# Shaping a minibinder to a charged strand surface

How can a helical binder grip a surface where aromatic rings lie among acids and bases? Such a site offers nonpolar packing, but any charge buried in the process needs a partner. The target here was a chorismate--pyruvate lyase family protein from Halomicrobium salinisoli, and the binder had 68 residues. All structures and binding effects below are computed judgments of a modelled interface, not measurements.

Target sequence: MAEDSELRRLLTELQEVCDPPLSPAERILLTTDGTVTRALESLALAPVDVDIVRREVENSTLYRCVTLEPESSRPAITAKTEVDLDAVGGALERKLLSDHRGLGRLLYEGEFETRRDIREIDYQKEAPRFVSESRGPYLTRWYTISLDGEEFTSITEYFSRPELRDLCTRSRTQGQK

Starting binder: SRERLRAALRREAGGNPRLRAIFESFLRRFYAGDKYALYKLFLLEDRVPAEDAPAVRRALNLFVEARR

Folding the sequences together gives this model.
């Protein structure tokens, strides 16, 4: 896990280039060590569909691209994942290859002890090509996960700023009923 | 070897000077011990023009093979 001072530094640097500035929801999402799917469901006050749009295994590496789409919305979060299957091995490898659910849920259900380290937080105008319905600009977060002290995966999450803004506005209106 | 990998990467870049520069940069990072070089190249596949994505994927595979 990244040290708290380093994470605050990364967030502060990102805040300097963002227009508008980071919202409270964005700051929480970028820094949470929890499941972003659950966080997004709370933000949207709606179920979130996880859709695997690309999954490949090549040279003992699993490559995965997913979208997280709140009900009646466009994808608010998309993620690109690389898993080193040689580092994982065993039951976790089989689950990763056969299970279409999120990696976080898989790790939790298997009671694996893991460490997350946030490596980079950034701002990007363009969508990755695997997202067909693109609504930039994006905030990005790259983190790694280690199992028993060995890194086995890198994840880059792309947070659509317009879609997150629309969700925050919509859920505020629904809460007023 | 480094020179064999460089030659293979140049072949994949063809006459595209942007790809040549990109692959040379990643070659330097790879041999400098940047353990995230290949991951960054994997991310790049989805940010280059669609016509260049296959060459980036083939370059990624060349690096993976060289790592072994």
């Amino acid at each position: 896990m990244a040290e708290d001072s380093e994470l605050r530094r990364l967030l502060t640097e990102l805040q300097e280039v963002c227009d508008p500035p980071l919202s409270p929801a964005e700051r929480i999402l970028l820094t949470t060590d929890g499941t972003v799917t659950r966080a997004l469901e709370s933000l949207a006050l709606a179920p979130v569909d996880v859709d695997i749009v690309r999954r490949e295994v090549e040279n003992s590496t699993l490559y995965r691209c997913v979208t997280l789409e709140p009900e009646s919305s466009r994808p608010a979060i998309t993620a690109k994942t690389e898993v080193d299957l040689d580092a994982v091995g065993g039951a976790l490898e089989r689950k990763l290859l056969s299970d279409h659910r999120g990696l976080g849920r898989l790790l939790y259900e298997g009671e694996f002890e893991t460490r997350r380290d946030i490596r980079e937080i950034d701002y990007q105008k363009e969508a990755p090509r695997f997202v067909s319905e693109s609504r930039g600009p994006y905030l990005t977060r790259w983190y790694t996960i280690s199992l028993d002290g060995e890194e086995f995966t890198s994840i880059t999450e792309y947070f659509s700023r317009p879609e997150l803004r629309d969700l925050c506005t919509r859920s505020r209106t629904q809460g007023q009923k | 070897s480094r020179e064999r990998l460089r030659a293979a990467l140049r072949r994949e870049a063809g006459g595209n000077p942007r790809l040549r520069a990109i692959f040379e940069s990643f070659l330097r990072r790879f041999y400098a011990g940047d353990k995230y070089a290949l991951y960054k190249l994997f991310l790049l596949e989805d940010r280059v023009p669609a016509e260049d994505a296959p060459a980036v994927r083939r370059a990624l595979n060349l690096f993976v093979e060289a790592r072994r």

Each mutant was made from, and compared with, the best design up to that point, called the working design. All substitutions were in the binder.

## 1. D46E

D46, in helix 3, formed salt bridges with target R54, K80 and R129, packed against P128 and F130, and shared a backbone hydrogen bond with R129.

The D46E mutant was predicted to bind worse. It could not be placed reliably, so its contacts were unknown. Glutamate keeps the charge, which suggested that side-chain length mattered.

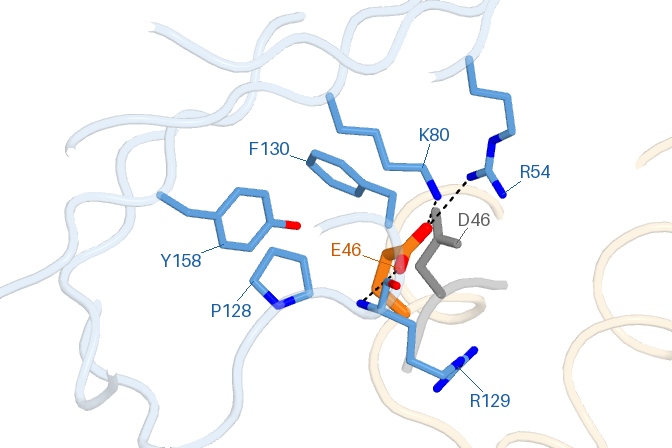
D46E near target R54, K80 and R129, with the old side chain gray, the new one orange and target residues blue. In every panel, a dashed line is a polar contact in that particular model; the text counts only contacts that most of the models share.

## 2. E45W

E45, in helix 3, hydrogen-bonded through its backbone to target R129.

Predicted affinity decreased sharply with E45W, and the binding mode became uncertain. A bulky, neutral indole may have been a poor replacement for an acid beside the target's basic cluster.

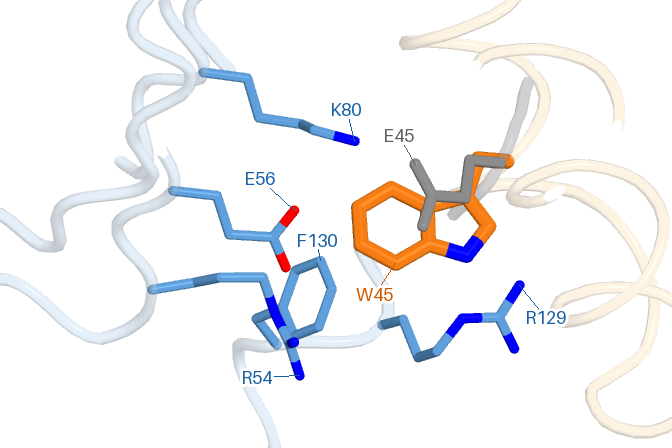
E45W near target R54, K80 and R129.

## 3. K35H

K35, in the loop before helix 3, formed a salt bridge with target E151.

Against the working design, K35H likely lost on predicted binding. No dependable complex emerged, but histidine, shorter and mostly neutral, would be expected to weaken that pairing.

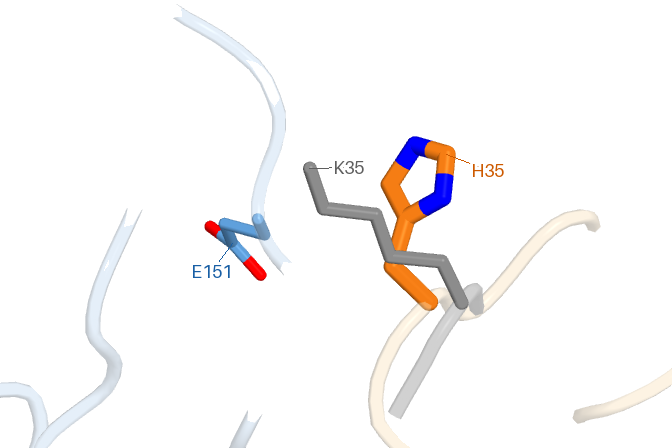
K35H laid onto the earlier design's pose, beside target E151.

## 4. V64S and E65A

In helix 4, V64 packed against target N59, while E65 had no consistent partner.

The mutant's computed binding was superior, and it became the working design. S64 still packed against target N59, and A65 grazed it. Binder R68 gained packing with target N59 and binder N61 with target E58, while binder R57 lost its salt bridge to E58. Smaller side chains may have let the helix settle closer, though neither substitution could be credited alone.

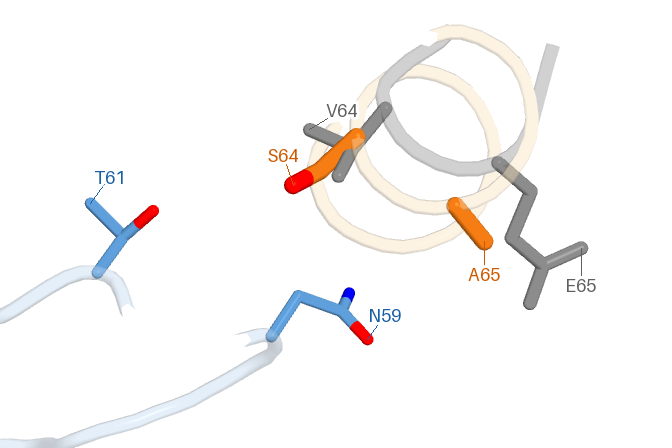
V64S and E65A near target N59 and T61.

## 5. Y36G

Y36, in helix 3, packed against target W142, T144 and E151 and hydrogen-bonded to E151.

Y36G made the design a far poorer binder in the prediction, with no trustworthy placement. Glycine removes both ring and hydroxyl and tends to destabilize helices, so packing and local structure may both have suffered.

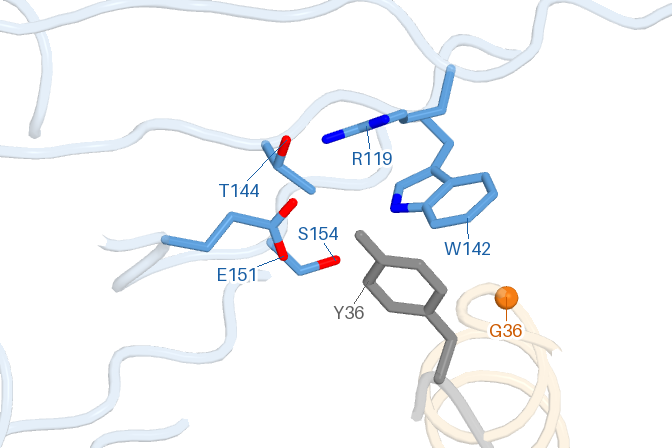
Y36G near target W142, T144 and E151.

## 6. D46E

In the updated working design, D46 bridged to target R54 and K80 and packed against P128, R129 and F130.

The predicted affinity of D46E came out behind. E46 kept both salt bridges and hydrogen-bonded to the backbone of target R129 and F130, but the backbone-to-backbone bond with R129 disappeared. Binder R47 gained a salt bridge to target E126. The extra methylene may have shifted the fit against the target's loop.

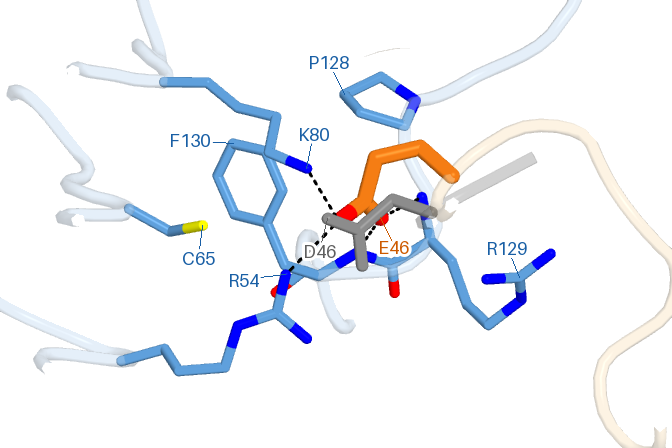
D46E among target R54, K80, R129 and F130.

## 7. F42R

F42, in helix 3, packed against target Y63, K80, T81 and E82, and its backbone hydrogen-bonded to K80.

The F42R mutant was predicted to bind far worse, and its position on the target was unresolved. Arginine probably sacrificed the ring's packing while bringing positive charge close to target K80.

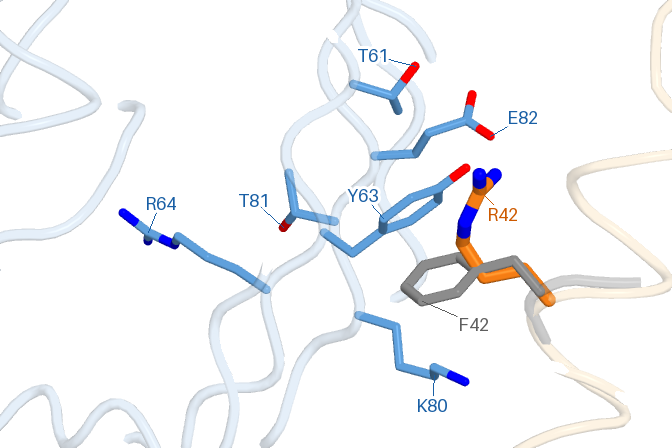
F42R laid onto the earlier design's pose, near target Y63, K80 and E82.

## 8. Y39H

Y39, in helix 3, packed against target E82, W142 and S154 and hydrogen-bonded to T156.

Predicted affinity increased with Y39H, which was carried forward. H39 kept a bond to target T156 and the packing on W142 and S154, added packing on I155, and hydrogen-bonded to E82 through both side chain and backbone. Binder R67 also gained a salt bridge to target E82. The compact imidazole seemed better sized to link these polar neighbors while retaining a flat packing face.

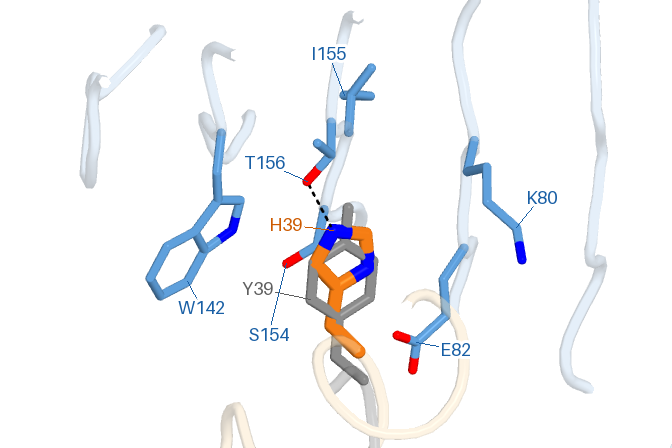
Y39H among target E82, W142, S154 and T156.

## 9. R57Q and N61Q

In helix 4, R57 bridged to target E56 but also lay near the like-charged R54. N61 packed against target E58, with a backbone hydrogen bond to N59.

The pair likely lost on predicted binding. Q57 only brushed target R54, and Q61 kept the E58 packing without the N59 bond. Binder F42 and D46 also lost contacts. Any relief of repulsion apparently failed to repay these losses, which could not be assigned to either substitution.

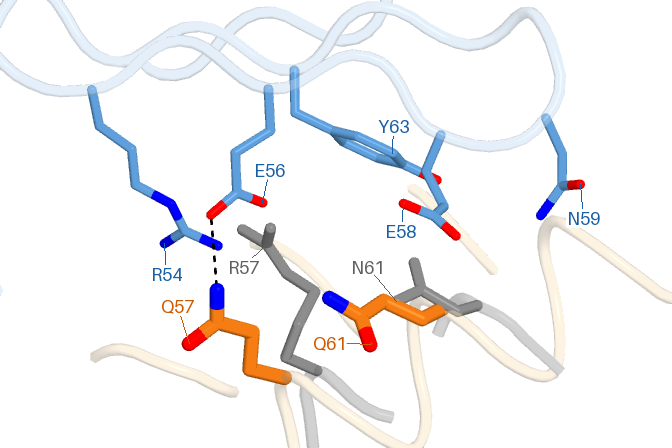
R57Q and N61Q near target R54, E56, E58 and N59.

## 10. R47E

R47, in helix 3, packed against target Q124.

The mutant's computed binding was superior, so R47E joined the working design. E47 made only glancing contact with target Q124, R129 and Y158, while binder D46 traded packing on target K80 for F130. These contacts explained little, but reversing the charge may have suited the basic surroundings of target R129.

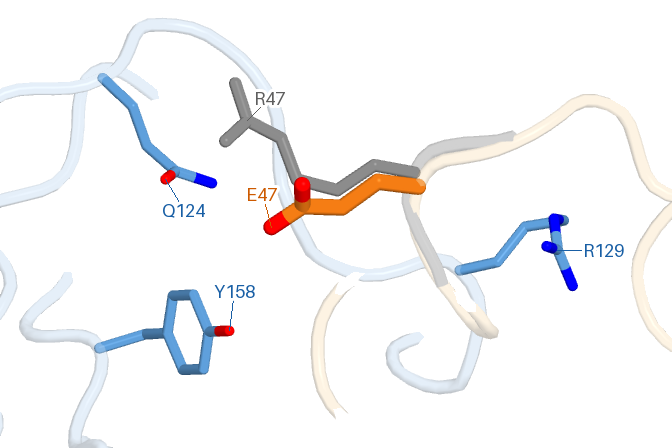
R47E near target Q124, R129 and Y158.

## 11. A50R and S64Y

In helix 4, A50 packed against target R129, and S64 now hydrogen-bonded to target N59.

Together the substitutions made a poorer binder in the model. R50 still packed on target R129, bringing like charges together. Y64 packed against target T61 and Y63 and hydrogen-bonded to E82, while binder R67 lost its bonds to T61 and E82. Either repulsion or displacement of R67 could have been responsible.

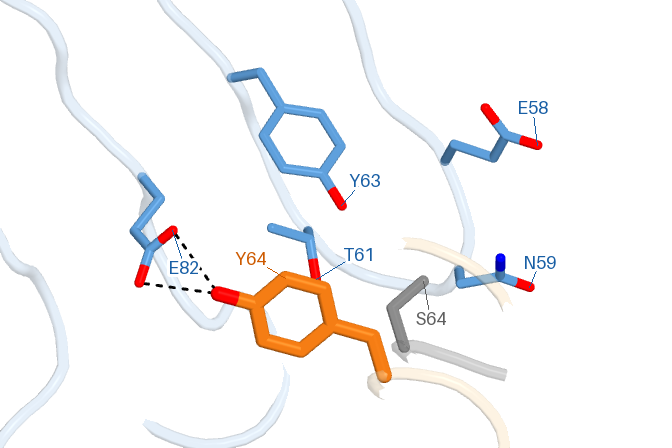
S64Y near target N59, T61, Y63 and E82.

## 12. D46E

With H39 and E47 in place, D46 bridged to target R54, K80 and R129 and retained its backbone pairing with R129.

The predicted affinity of D46E came out behind once more. E46 bridged to target R54 and K80 and still hydrogen-bonded to the loop, but lost the R129 salt bridge and backbone-to-backbone bond. A new bridge from binder E45 to target K80 did not compensate. The same result in three backgrounds suggested that aspartate's shorter reach fitted best.

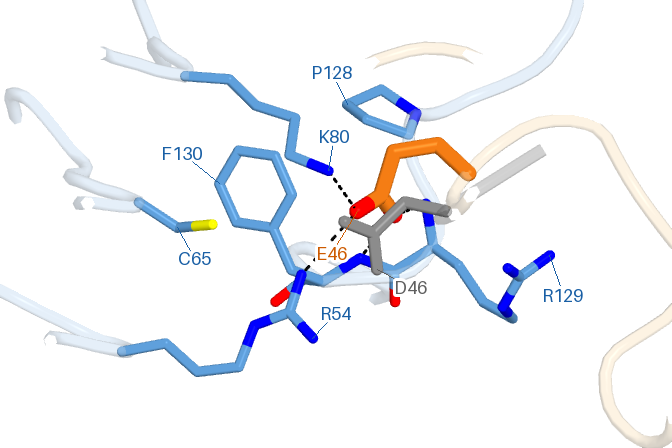
D46E among target R54, K80, P128 and R129.

## 13. A50R

Here A50, which rested against target R129, was replaced on its own.

The A50R mutant was predicted to bind about as well, and alanine was retained. R50 kept the packing, perhaps because its flexible chain could turn the charge away. This pointed to S64Y as the likelier liability in mutant 11.

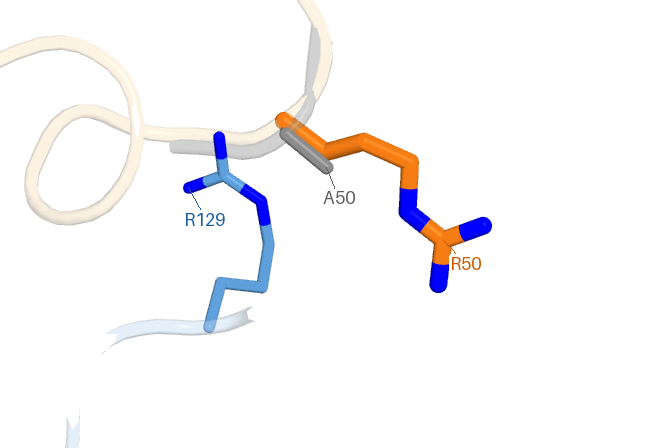
A50R beside target R129.

## 14. A50G

This substitution removed the methyl group with which A50 met target R129.

Predicted affinity was maintained with A50G, and the working design stayed unchanged. G50 scarcely reached target R129. Since both larger and smaller residues were tolerated, this contact probably contributed little.

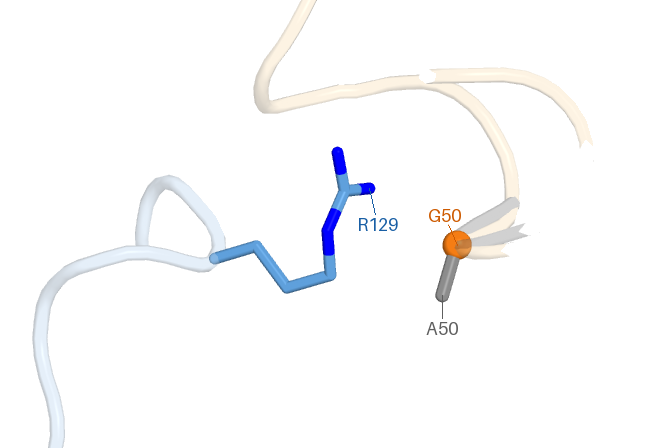
A50G beside target R129.

## 15. E45P and R68I

E45 now bridged to target R54, besides its backbone bond to R129. R68, at the binder's C-terminus, packed against target N59.

The pair likely lost on predicted binding, by a wide margin, and gave no credible arrangement. Proline removes the charge and could distort helix 3 beside D46. That fitted the sensitivity seen with E45W, although R68I may have contributed.

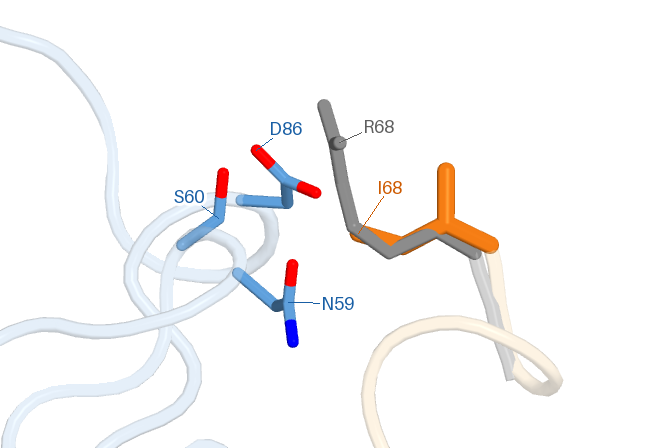
R68I laid onto the earlier design's pose, near target N59, S60 and D86.

## 16. A53K and R68L

A53, in helix 4, lightly touched target R129, and R68 packed against target N59.

The mutant's computed binding was inferior. K53 found no lasting partner, while L68 kept the N59 packing. Binder E45 lost its backbone bond to target R129, and binder D46 its packing on P128. Lysine may have disturbed this basic region, but the two substitutions were not separated.

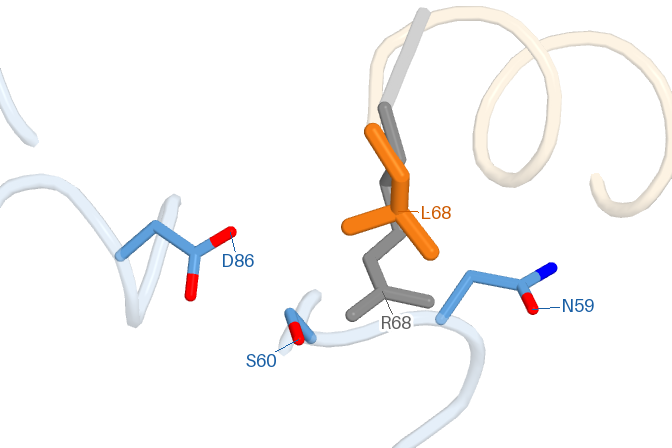
R68L near target N59, S60 and D86.

## What this target wants from a binder

The best design was mutant 10, which combined Y39H, R47E, V64S and E65A. It was predicted to bind far better than the start, with a confidently modelled interface.

Final binder: SRERLRAALRREAGGNPRLRAIFESFLRRFYAGDKYALHKLFLLEDEVPAEDAPAVRRALNLFSAARR

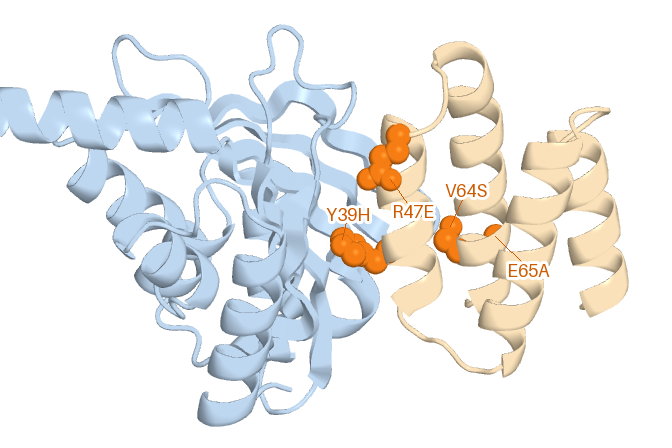
The final complex, with the target pale blue, the binder pale orange and side chains that differ from the start as orange spheres.

The predictions favored an interface carried by helix 3, with three rings against the target's strands: Y36 on target W142 and E151, the compact, polar H39 between target E82 and T156, and the nonpolar F42 against target Y63 and K80. They also favored acids facing the basic patch of target R54, K80 and R129, namely E45, the short D46 and the more peripheral E47.

Along helix 4, the predictions favored the small S64 and A65 as a pair near target N59, and R57 and N61 over glutamines at both positions. Position 50 was tolerant. They argued against removing the ring at 36, placing arginine at 42, lengthening D46, replacing K35 with histidine, and introducing tryptophan or probably proline at 45. A bulky ring at 64 was also suspect, since its new contacts came with the loss of those made by binder R67.